The binder covered a surface of a nucleoid-associated protein from the Microgenomates group that comprised a small β-sheet, its loops and the neighboring helices. All structures and effects on binding described here were computed, and none has been tested experimentally.

Target sequence: MGLLDGVKQLGDLNQMRKTAQQIQSQLAAERVEVVKQTSKGTLKIVLTGDQKVLEVSLDGVRDYELEAALGEALYKSQMVAASKLQQLSGGMGGLMGGGGQ

Starting binder: MSKETAEIILDVLLEFNEELVKIFSKKNPDFKKDAEKFNKQFEEEIKELKKKLEKTDDDDDKEKSIVIKAGFKLNDELMQMMLMEYLKKILKKN

Modelled complex:
């Protein structure tokens, strides 16, 4: 009951949606770079804070197949999570990609 | 996909979550302890997936894919829980 009990008021729901949109925008602007040494070379992966794949490369050469596969997996996971969150919170789908991706 | 690649993908998810903790902690220091708790929980869950991957035959592409999909699903669930907890903190301050 926690958060939803405290936010049952209609005004608080609107503020929650605005705050969620702000957070999503901030995450989309963030970049996370991961670099790993592998048996085949230096792997570099770049993601946004909201988990969109920007780059997958090995020794500076883009691996478009892995980039696409990783992006699809993250997108599918996001769609499942957004649907579940929308059921529980009644409108946060915009943050998690349900209606506002 | 090799087991090495699959393990690297799981490691990438761990490092991504570590950076998310930094981002949330920077934007709201009152959330730092909660964000670190979510990171530790995720770390433990990914560790279990890595153990499963180690027991998987390198030729078993289906099983490797299942482990990786579980990793992505876990990542999104923890991200959602972290975002919900962050929203709770902000709304309590109002």
């Amino acid at each position: 009951m926690g958060l939803l009990d405290g936010v049952k008021q209609l005004g608080d729901l609107n503020q929650m949606r605005k705050t969620a949109q702000q957070i999503q925008s901030q995450l989309a602007a963030e970049r996370v770079e991961v670099v790993k040494q592998t048996s085949k070379g230096t792997l570099k992966i770049v993601l946004t804070g909201d988990q969109k794949v920007l780059e997958v490369s090995l020794d500076g050469v883009r691996d478009y197949e892995l980039e696409a596969a990783l992006g699809e997996a993250l997108y599918k996971s996001q769609m499942v999570a957004a649907s579940k969150l929308q059921q529980l919170s009644g409108g946060m789908g915009g943050l998690m990609g349900g209606g506002g991706q | 996909m090799s087991k090495e690649t699959a393990e690297i993908i799981l490691d990438v998810l761990l490092e991504f979550n570590e950076e998310l903790v930094k981002i949330f902690s920077k934007k709201n220091p009152d959330f730092k302890k909660d964000a670190e708790k979510f990171n530790k929980q995720f770390e433990e869950e990914i560790k279990e997936l890595k153990k499963k991957l180690e027991k998987t035959d390198d030729d078993d592409d289906k099983e490797k894919s299942i482990v990786i999909k579980a990793g992505f699903k876990l990542n999104d669930e923890l991200m959602q829980m972290m975002l919900m907890e962050y929203l709770k903190k902000i709304l309590k301050k109002n």

The starting binder, which had no reliably modeled position on the target, served as the first lead. Each mutant was built from the current lead and compared with it. All swaps were in the binder.

## Mutant 1

For binding to the target, Glu4→Arg/Glu15→Val was predicted to be detrimental. The swaps reversed one charge and removed another in the binder's first helix. Neither lead nor mutant docked reliably, so contacts offered no explanation.

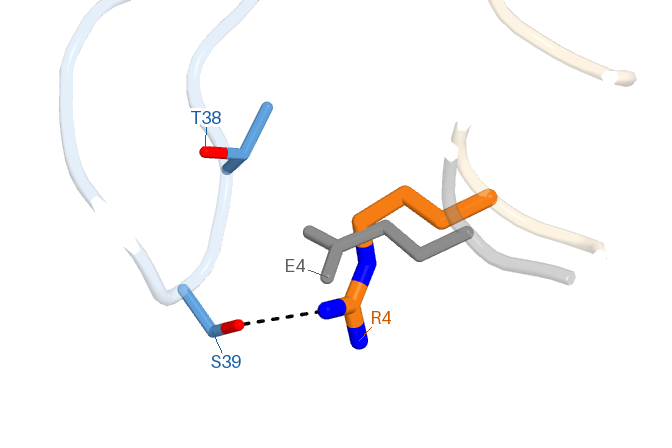
Glu4→Arg near target Thr38 and Ser39, with the old side chain in gray, the new one in orange and target residues in blue. In every panel, a dashed line is a polar contact in that particular model; a bond that most other predictions lack is treated as absent in the text.

## Mutant 2

If tested, Glu19→Met/Lys27→Gln was expected to come out about level with the current lead. Replacing these charged residues in the first helix left the binder's placement unresolved, and the swaps were dropped.

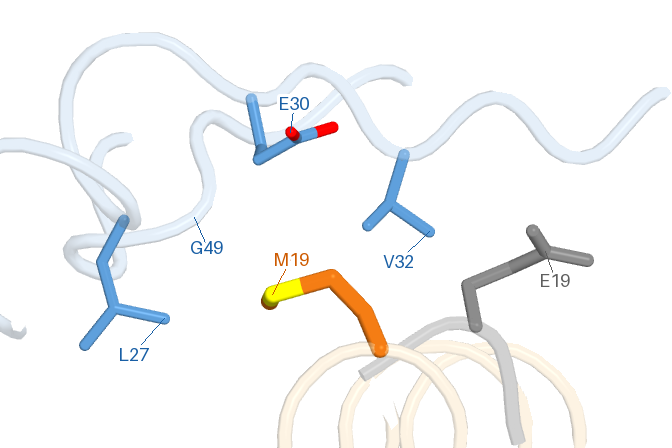
Glu19→Met with target Leu27, Glu30, Val32 and Gly49.

## Mutant 3

Phe16→Pro was evaluated, and the computed call was unfavorable. There was still no dependable complex to inspect, but proline lacks a backbone hydrogen-bond donor and may have distorted the first helix.

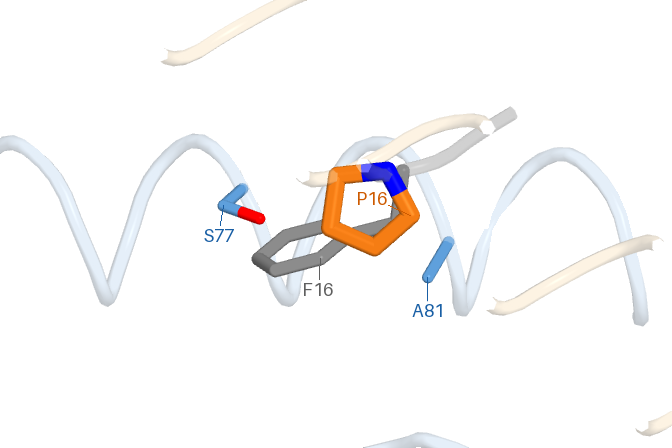
Phe16→Pro near target Ser77 and Ala81, with the old binder overlaid on the new pose.

## Mutant 4

Leu20→Met rendered the binder stickier toward the target in the model and became the current lead. A well-defined complex emerged, with Met20, in the first helix, resting against target Leu27 and Gly49. Methionine is hydrophobic like leucine, but longer and unbranched, which may have let it fit between the target's helix and loop.

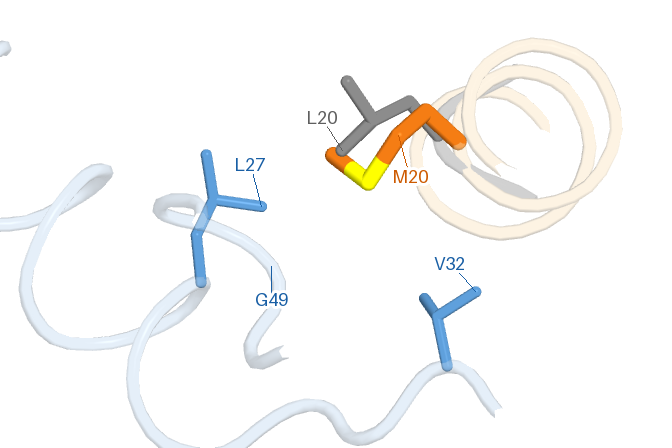
Leu20→Met with target Leu27, Val32 and Gly49.

## Mutant 5

The predicted verdict on Glu4→Asp/Tyr86→Gln was a large loss. In the lead, Glu4 hydrogen-bonded to target Ser39, including its backbone, and Tyr86, in the third helix, lay against target Ile23. The mutant no longer docked reliably. Aspartate's shorter reach or the loss of the aromatic ring could have been responsible.

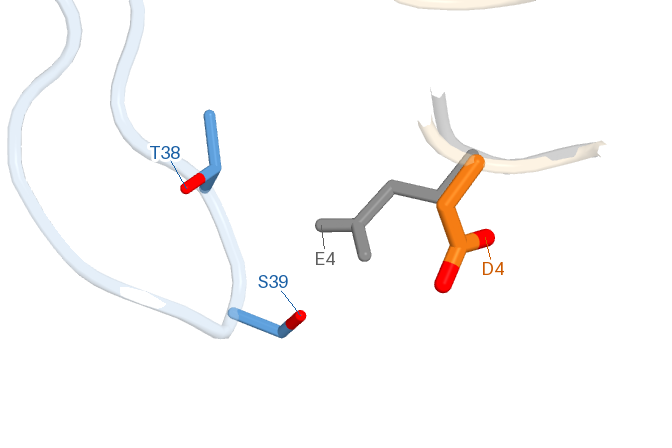
Glu4→Asp near target Thr38 and Ser39, with the mutant overlaid on the earlier design's pose.

## Mutant 6

Tyr86→Val/Leu87→Thr seemed to hurt predicted binding. Tyr86 had covered target Ile23, and Leu87 target Thr19 and Ala20. In the repositioned mutant, Val86 met target Met16, Thr19 and Ala20, while Thr87 found no lasting partner. Binder Glu4 also lost its bond to the target Ser39 backbone, and binder Lys64 approached the like-charged target Lys76. The smaller side chains probably covered the target helix less well.

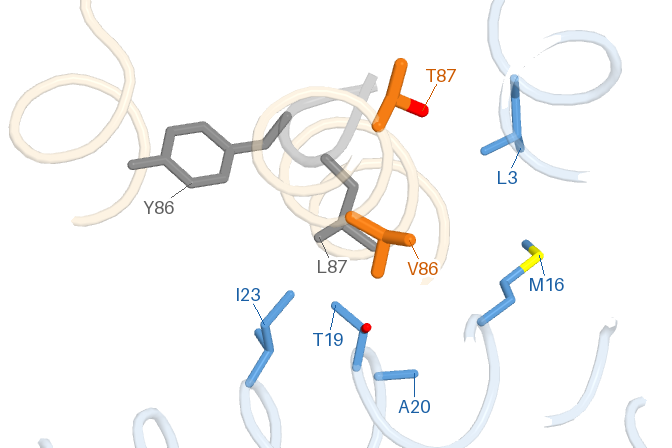
Tyr86→Val/Leu87→Thr with target Met16, Thr19, Ala20 and Ile23, the old binder being overlaid on the new pose.

## Mutant 7

Ile8→Val/Glu19→Ala was predicted to be roughly neutral and was not kept. Val8 leaned on target Lys36 where Ile8 had met Thr38, and Ala19 still touched target Val32. That contact apparently did not require the glutamate's charge.

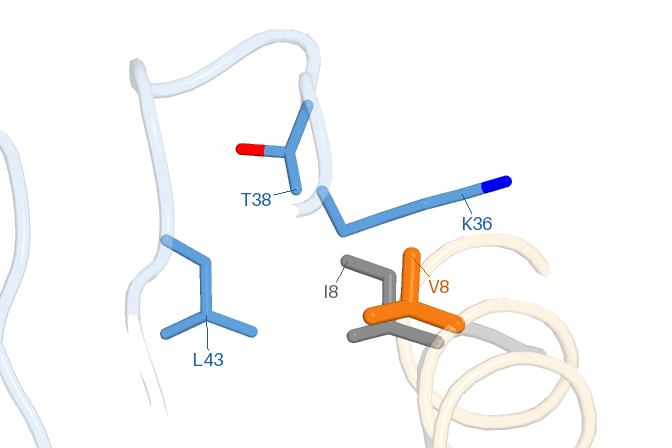
Ile8→Val with target Lys36, Thr38 and Leu43.

## Mutant 8

Phe16→Leu/Ile90→Ser was expected to fall behind the current lead. Phe16 had nestled among target Val32, Leu47 and Gln51, whereas Ile90 had only grazed target Thr19 and Ile23. The mutant's placement became uncertain. Loss of the well-seated ring was the likelier cause, although the swaps were not separated.

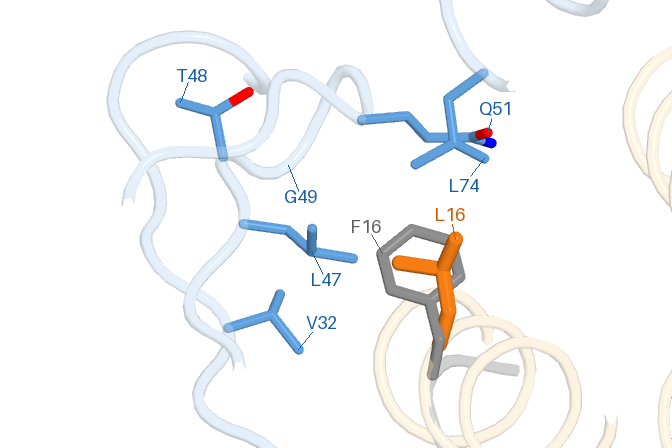
Phe16→Leu with target Val32, Leu47, Gly49 and Gln51.

## Mutant 9

For Glu19→Asn, the computed call was neutral, and the lead stood. Asparagine preserved the contact with target Val32, although binder Phe24 left target Leu27 and binder Asp76 left target Ser77. As with alanine, position 19 appeared tolerant.

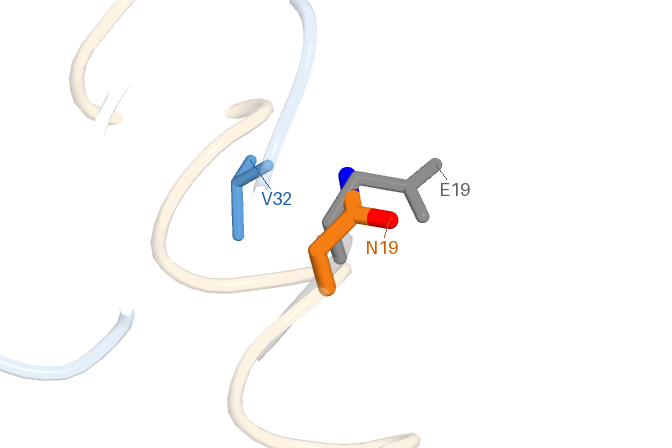
Glu19→Asn beside target Val32.

## Mutant 10

Phe16→Tyr/Lys27→Met made the modeled binder stickier and became the current lead. Tyr16 retained the ring's contacts with target Val32, Leu47 and Gln51 and added hydrogen bonds to the backbone of target Thr48, Gly49 and Gln51. Met27 stayed against target Gln26 but gave up the lysine's salt bridge to target Glu30.

The binder also shifted, moving its Phe72 from target Leu70, Ala73 and Leu74 to Lys76. A hydroxyl pairing with the loop backbone was a plausible source of the gain, though neither swap was tried alone.

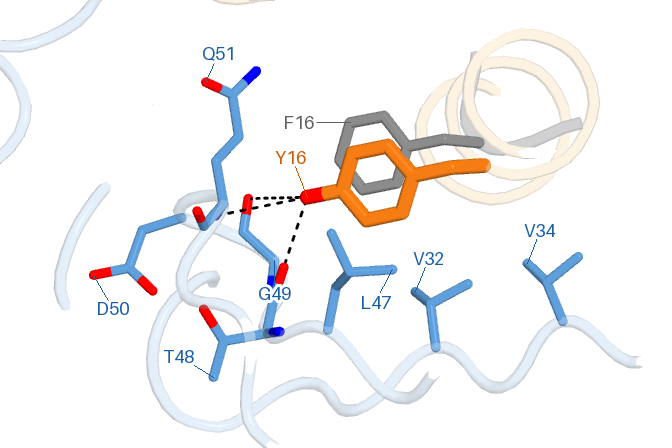
Phe16→Tyr with target Val32, Leu47, Thr48, Gly49 and Gln51.

## Mutant 11

Val12→Trp drew a verdict of a large predicted loss. Val12 had fitted against Val34 and Ile45 on the target's sheet, and with tryptophan no reliable complex remained. The bulky indole probably prevented the first helix from lying close to the strands.

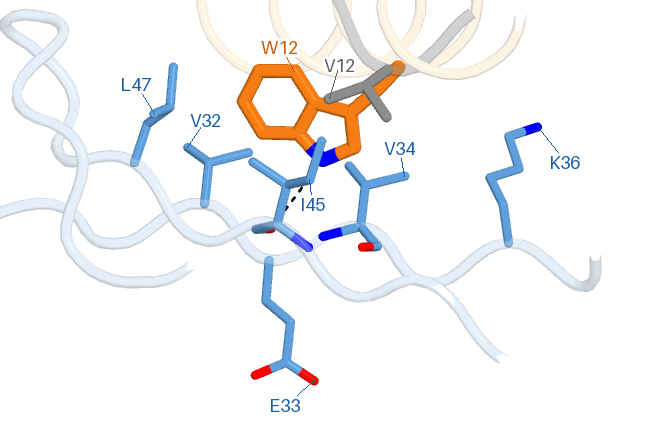
Val12→Trp with target Val34, Lys36, Ile45 and Leu47.

## Mutant 12

Phe24→Tyr/Leu83→Tyr appeared to help binding in the model, and both swaps were carried forward. Tyr24 kept the contact with target Leu27 but not that with Ile23. Position 83, in the third helix, had no persistent target partner before or after. Binder Met27 gained target Leu27, while binder Leu74 and Leu78 left target Gln51. These contacts did not clearly explain the gain.

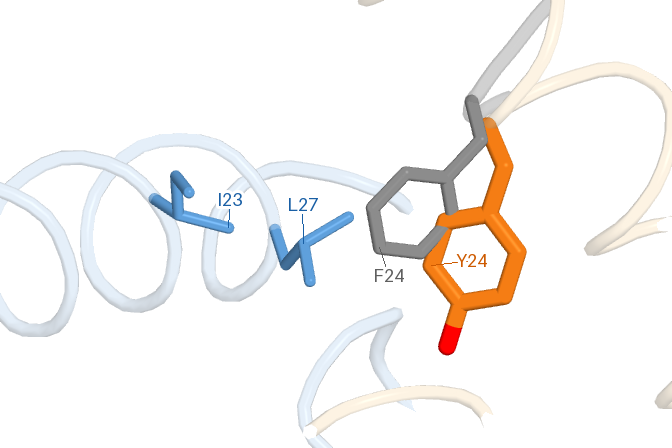
Phe24→Tyr with target Ile23 and Leu27.

## Mutant 13

Asp11→Gln/Glu85→Tyr was predicted to be detrimental. Gln11 lay against target Lys36, which Asp11 had only brushed, and Tyr85 touched target Ile23 as Glu85 had. Binder Met27 lost target Ile23, while binder Leu78 regained target Gln51. Removing negative charge near the target lysine might have mattered, but the contacts gave no clear cause.

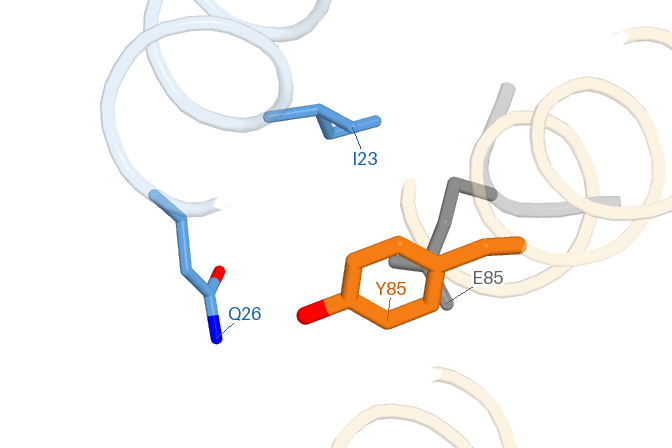
Glu85→Tyr with target Ile23 and Gln26, the old binder being overlaid on the new pose.

## Mutant 14

Asp11→Tyr/Lys89→Ala was expected to finish about level with the current lead and was not retained. Tyr11 spread over target Val34 and Lys36, whereas Ala89 lost the lysine's contact with target Thr19 and its hydrogen bond to target Gln22. The binder shifted, bringing its Tyr83 and Tyr86 onto target Ile23 and breaking the salt bridge between its Glu15 and target Lys36. Gains and losses may have canceled, and the charge at position 11 did not appear essential.

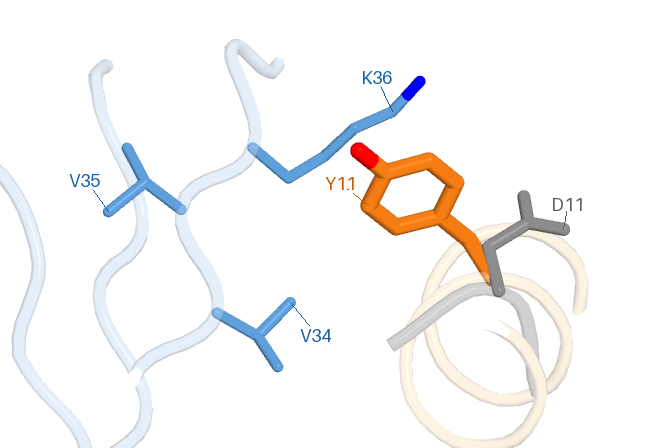
Asp11→Tyr with target Val34, Val35 and Lys36.

## Mutant 15

The computed call on Gly71→Pro/Met82→Asp was strongly unfavorable. Gly71 had skimmed target Leu74 and Ser77, and Met82 had rested on target Ala20 and Ile23. The mutant had no settled position. Proline could have bent the third helix, and aspartate would have brought a charge to a nonpolar patch, so either swap may have contributed.

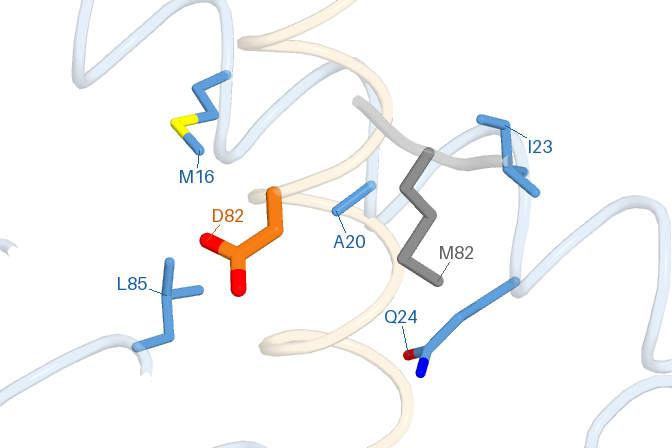
Met82→Asp near target Met16, Ala20 and Ile23, with the mutant overlaid on the earlier design's pose.

## Mutant 16

Glu15→Asp/Asp76→Ala left the binder stickier in the prediction and became the current lead. Asp15 preserved both the contact with target Val34 and the salt bridge to target Lys36. Ala76 sat against target Ser77, whereas Asp76 had lacked a stable partner.

As the binder shifted, its Glu4 regained the target Ser39 backbone and its Phe72 returned to target Leu70, although the salt bridge from binder Lys64 to target Glu72 was lost. A shorter acid and a small, helix-favoring alanine may together have allowed a closer fit.

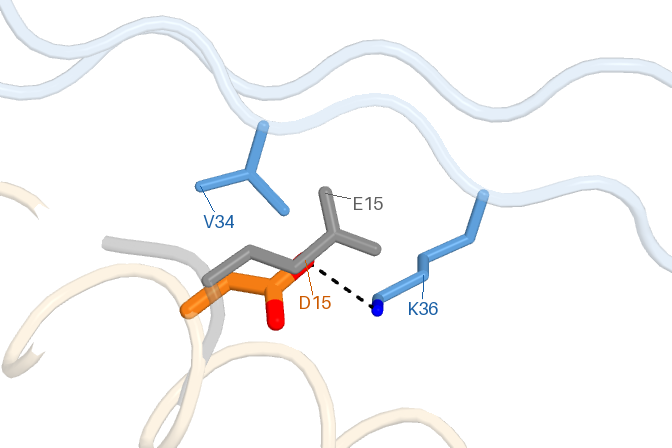
Glu15→Asp with target Val34 and Lys36.

## Mutant 17

The modeled verdict on Ile8→Val/Phe72→Tyr was a large loss. Ile8 had lain against target Lys36 and Thr38, but Val8 only grazed Thr38, Leu43 and Leu66. Phe72 had occupied target Leu70, Ala73 and Leu74, whereas Tyr72 moved to Val80. The binder shifted, and its Glu4 lost the target Ser39 backbone. Because Val8 had been tolerated in mutant 7, a hydroxyl unsuited to the nonpolar patch was the likelier cause, although the background differed.

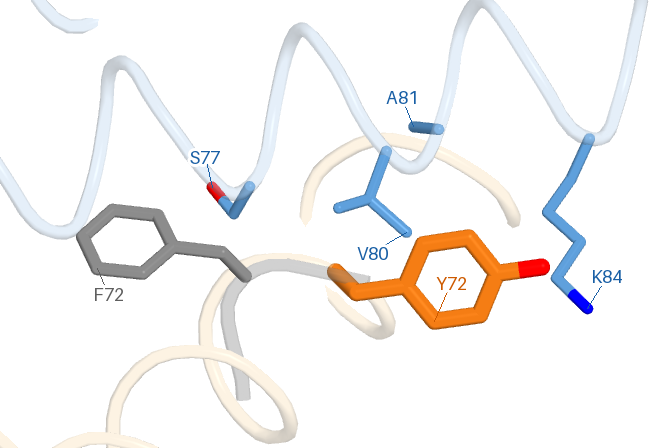
Phe72→Tyr with target Ser77, Val80, Ala81 and Lys84, the old binder being overlaid on the new pose.

## Final design and target preferences

The best design was mutant 16, which carried Glu15→Asp/Phe16→Tyr/Leu20→Met/Phe24→Tyr/Lys27→Met/Asp76→Ala/Leu83→Tyr. It was predicted to bind far better than the starting binder, through a confidently modeled interface.

Final binder: MSKETAEIILDVLLDYNEEMVKIYSKMNPDFKKDAEKFNKQFEEEIKELKKKLEKTDDDDDKEKSIVIKAGFKLNAELMQMMYMEYLKKILKKN

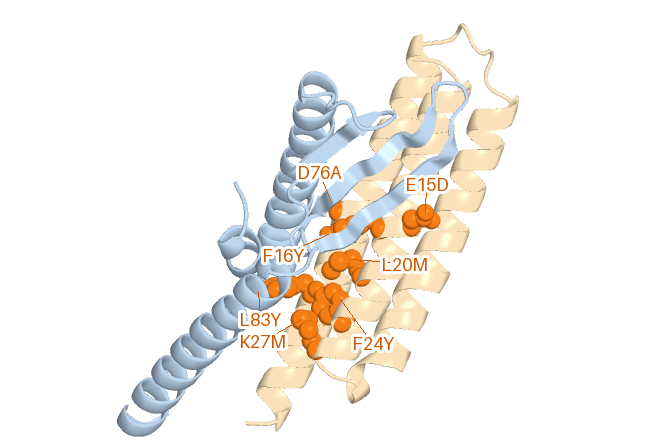
The final complex, with the target in pale blue, the binder in pale orange and side chains that differ from the start as orange spheres.

Along the binder's first helix, the predictions favored a compact hydrophobic residue at position 12 against target Val34 and Ile45, tyrosine at 16 reaching the backbone of target Thr48, Gly49 and Gln51, and flexible methionine at 20 beside target Gly49. Binder Tyr24 and Met27 covered target Leu27. Acids at binder positions 4 and 15 paired with target Ser39 and Lys36, respectively, while position 19 was permissive.

Along the third helix, the favored design placed phenylalanine at 72 on target Leu70, Ala73 and Leu74, and alanine at 76 against target Ser77. Large side chains at 83, 86 and 87 covered target Ile23 and its surroundings. In the final model, binder Tyr83 also hydrogen-bonded to the backbone of target Ala20 and Leu95, contacts not seen when it was introduced.

The predictions argued against tryptophan at binder position 12 and proline at 16. With less certainty, because the swaps came in pairs, they also disfavored leucine at 16, proline at 71, tyrosine at 72, aspartate at 82 and smaller side chains at 86 and 87.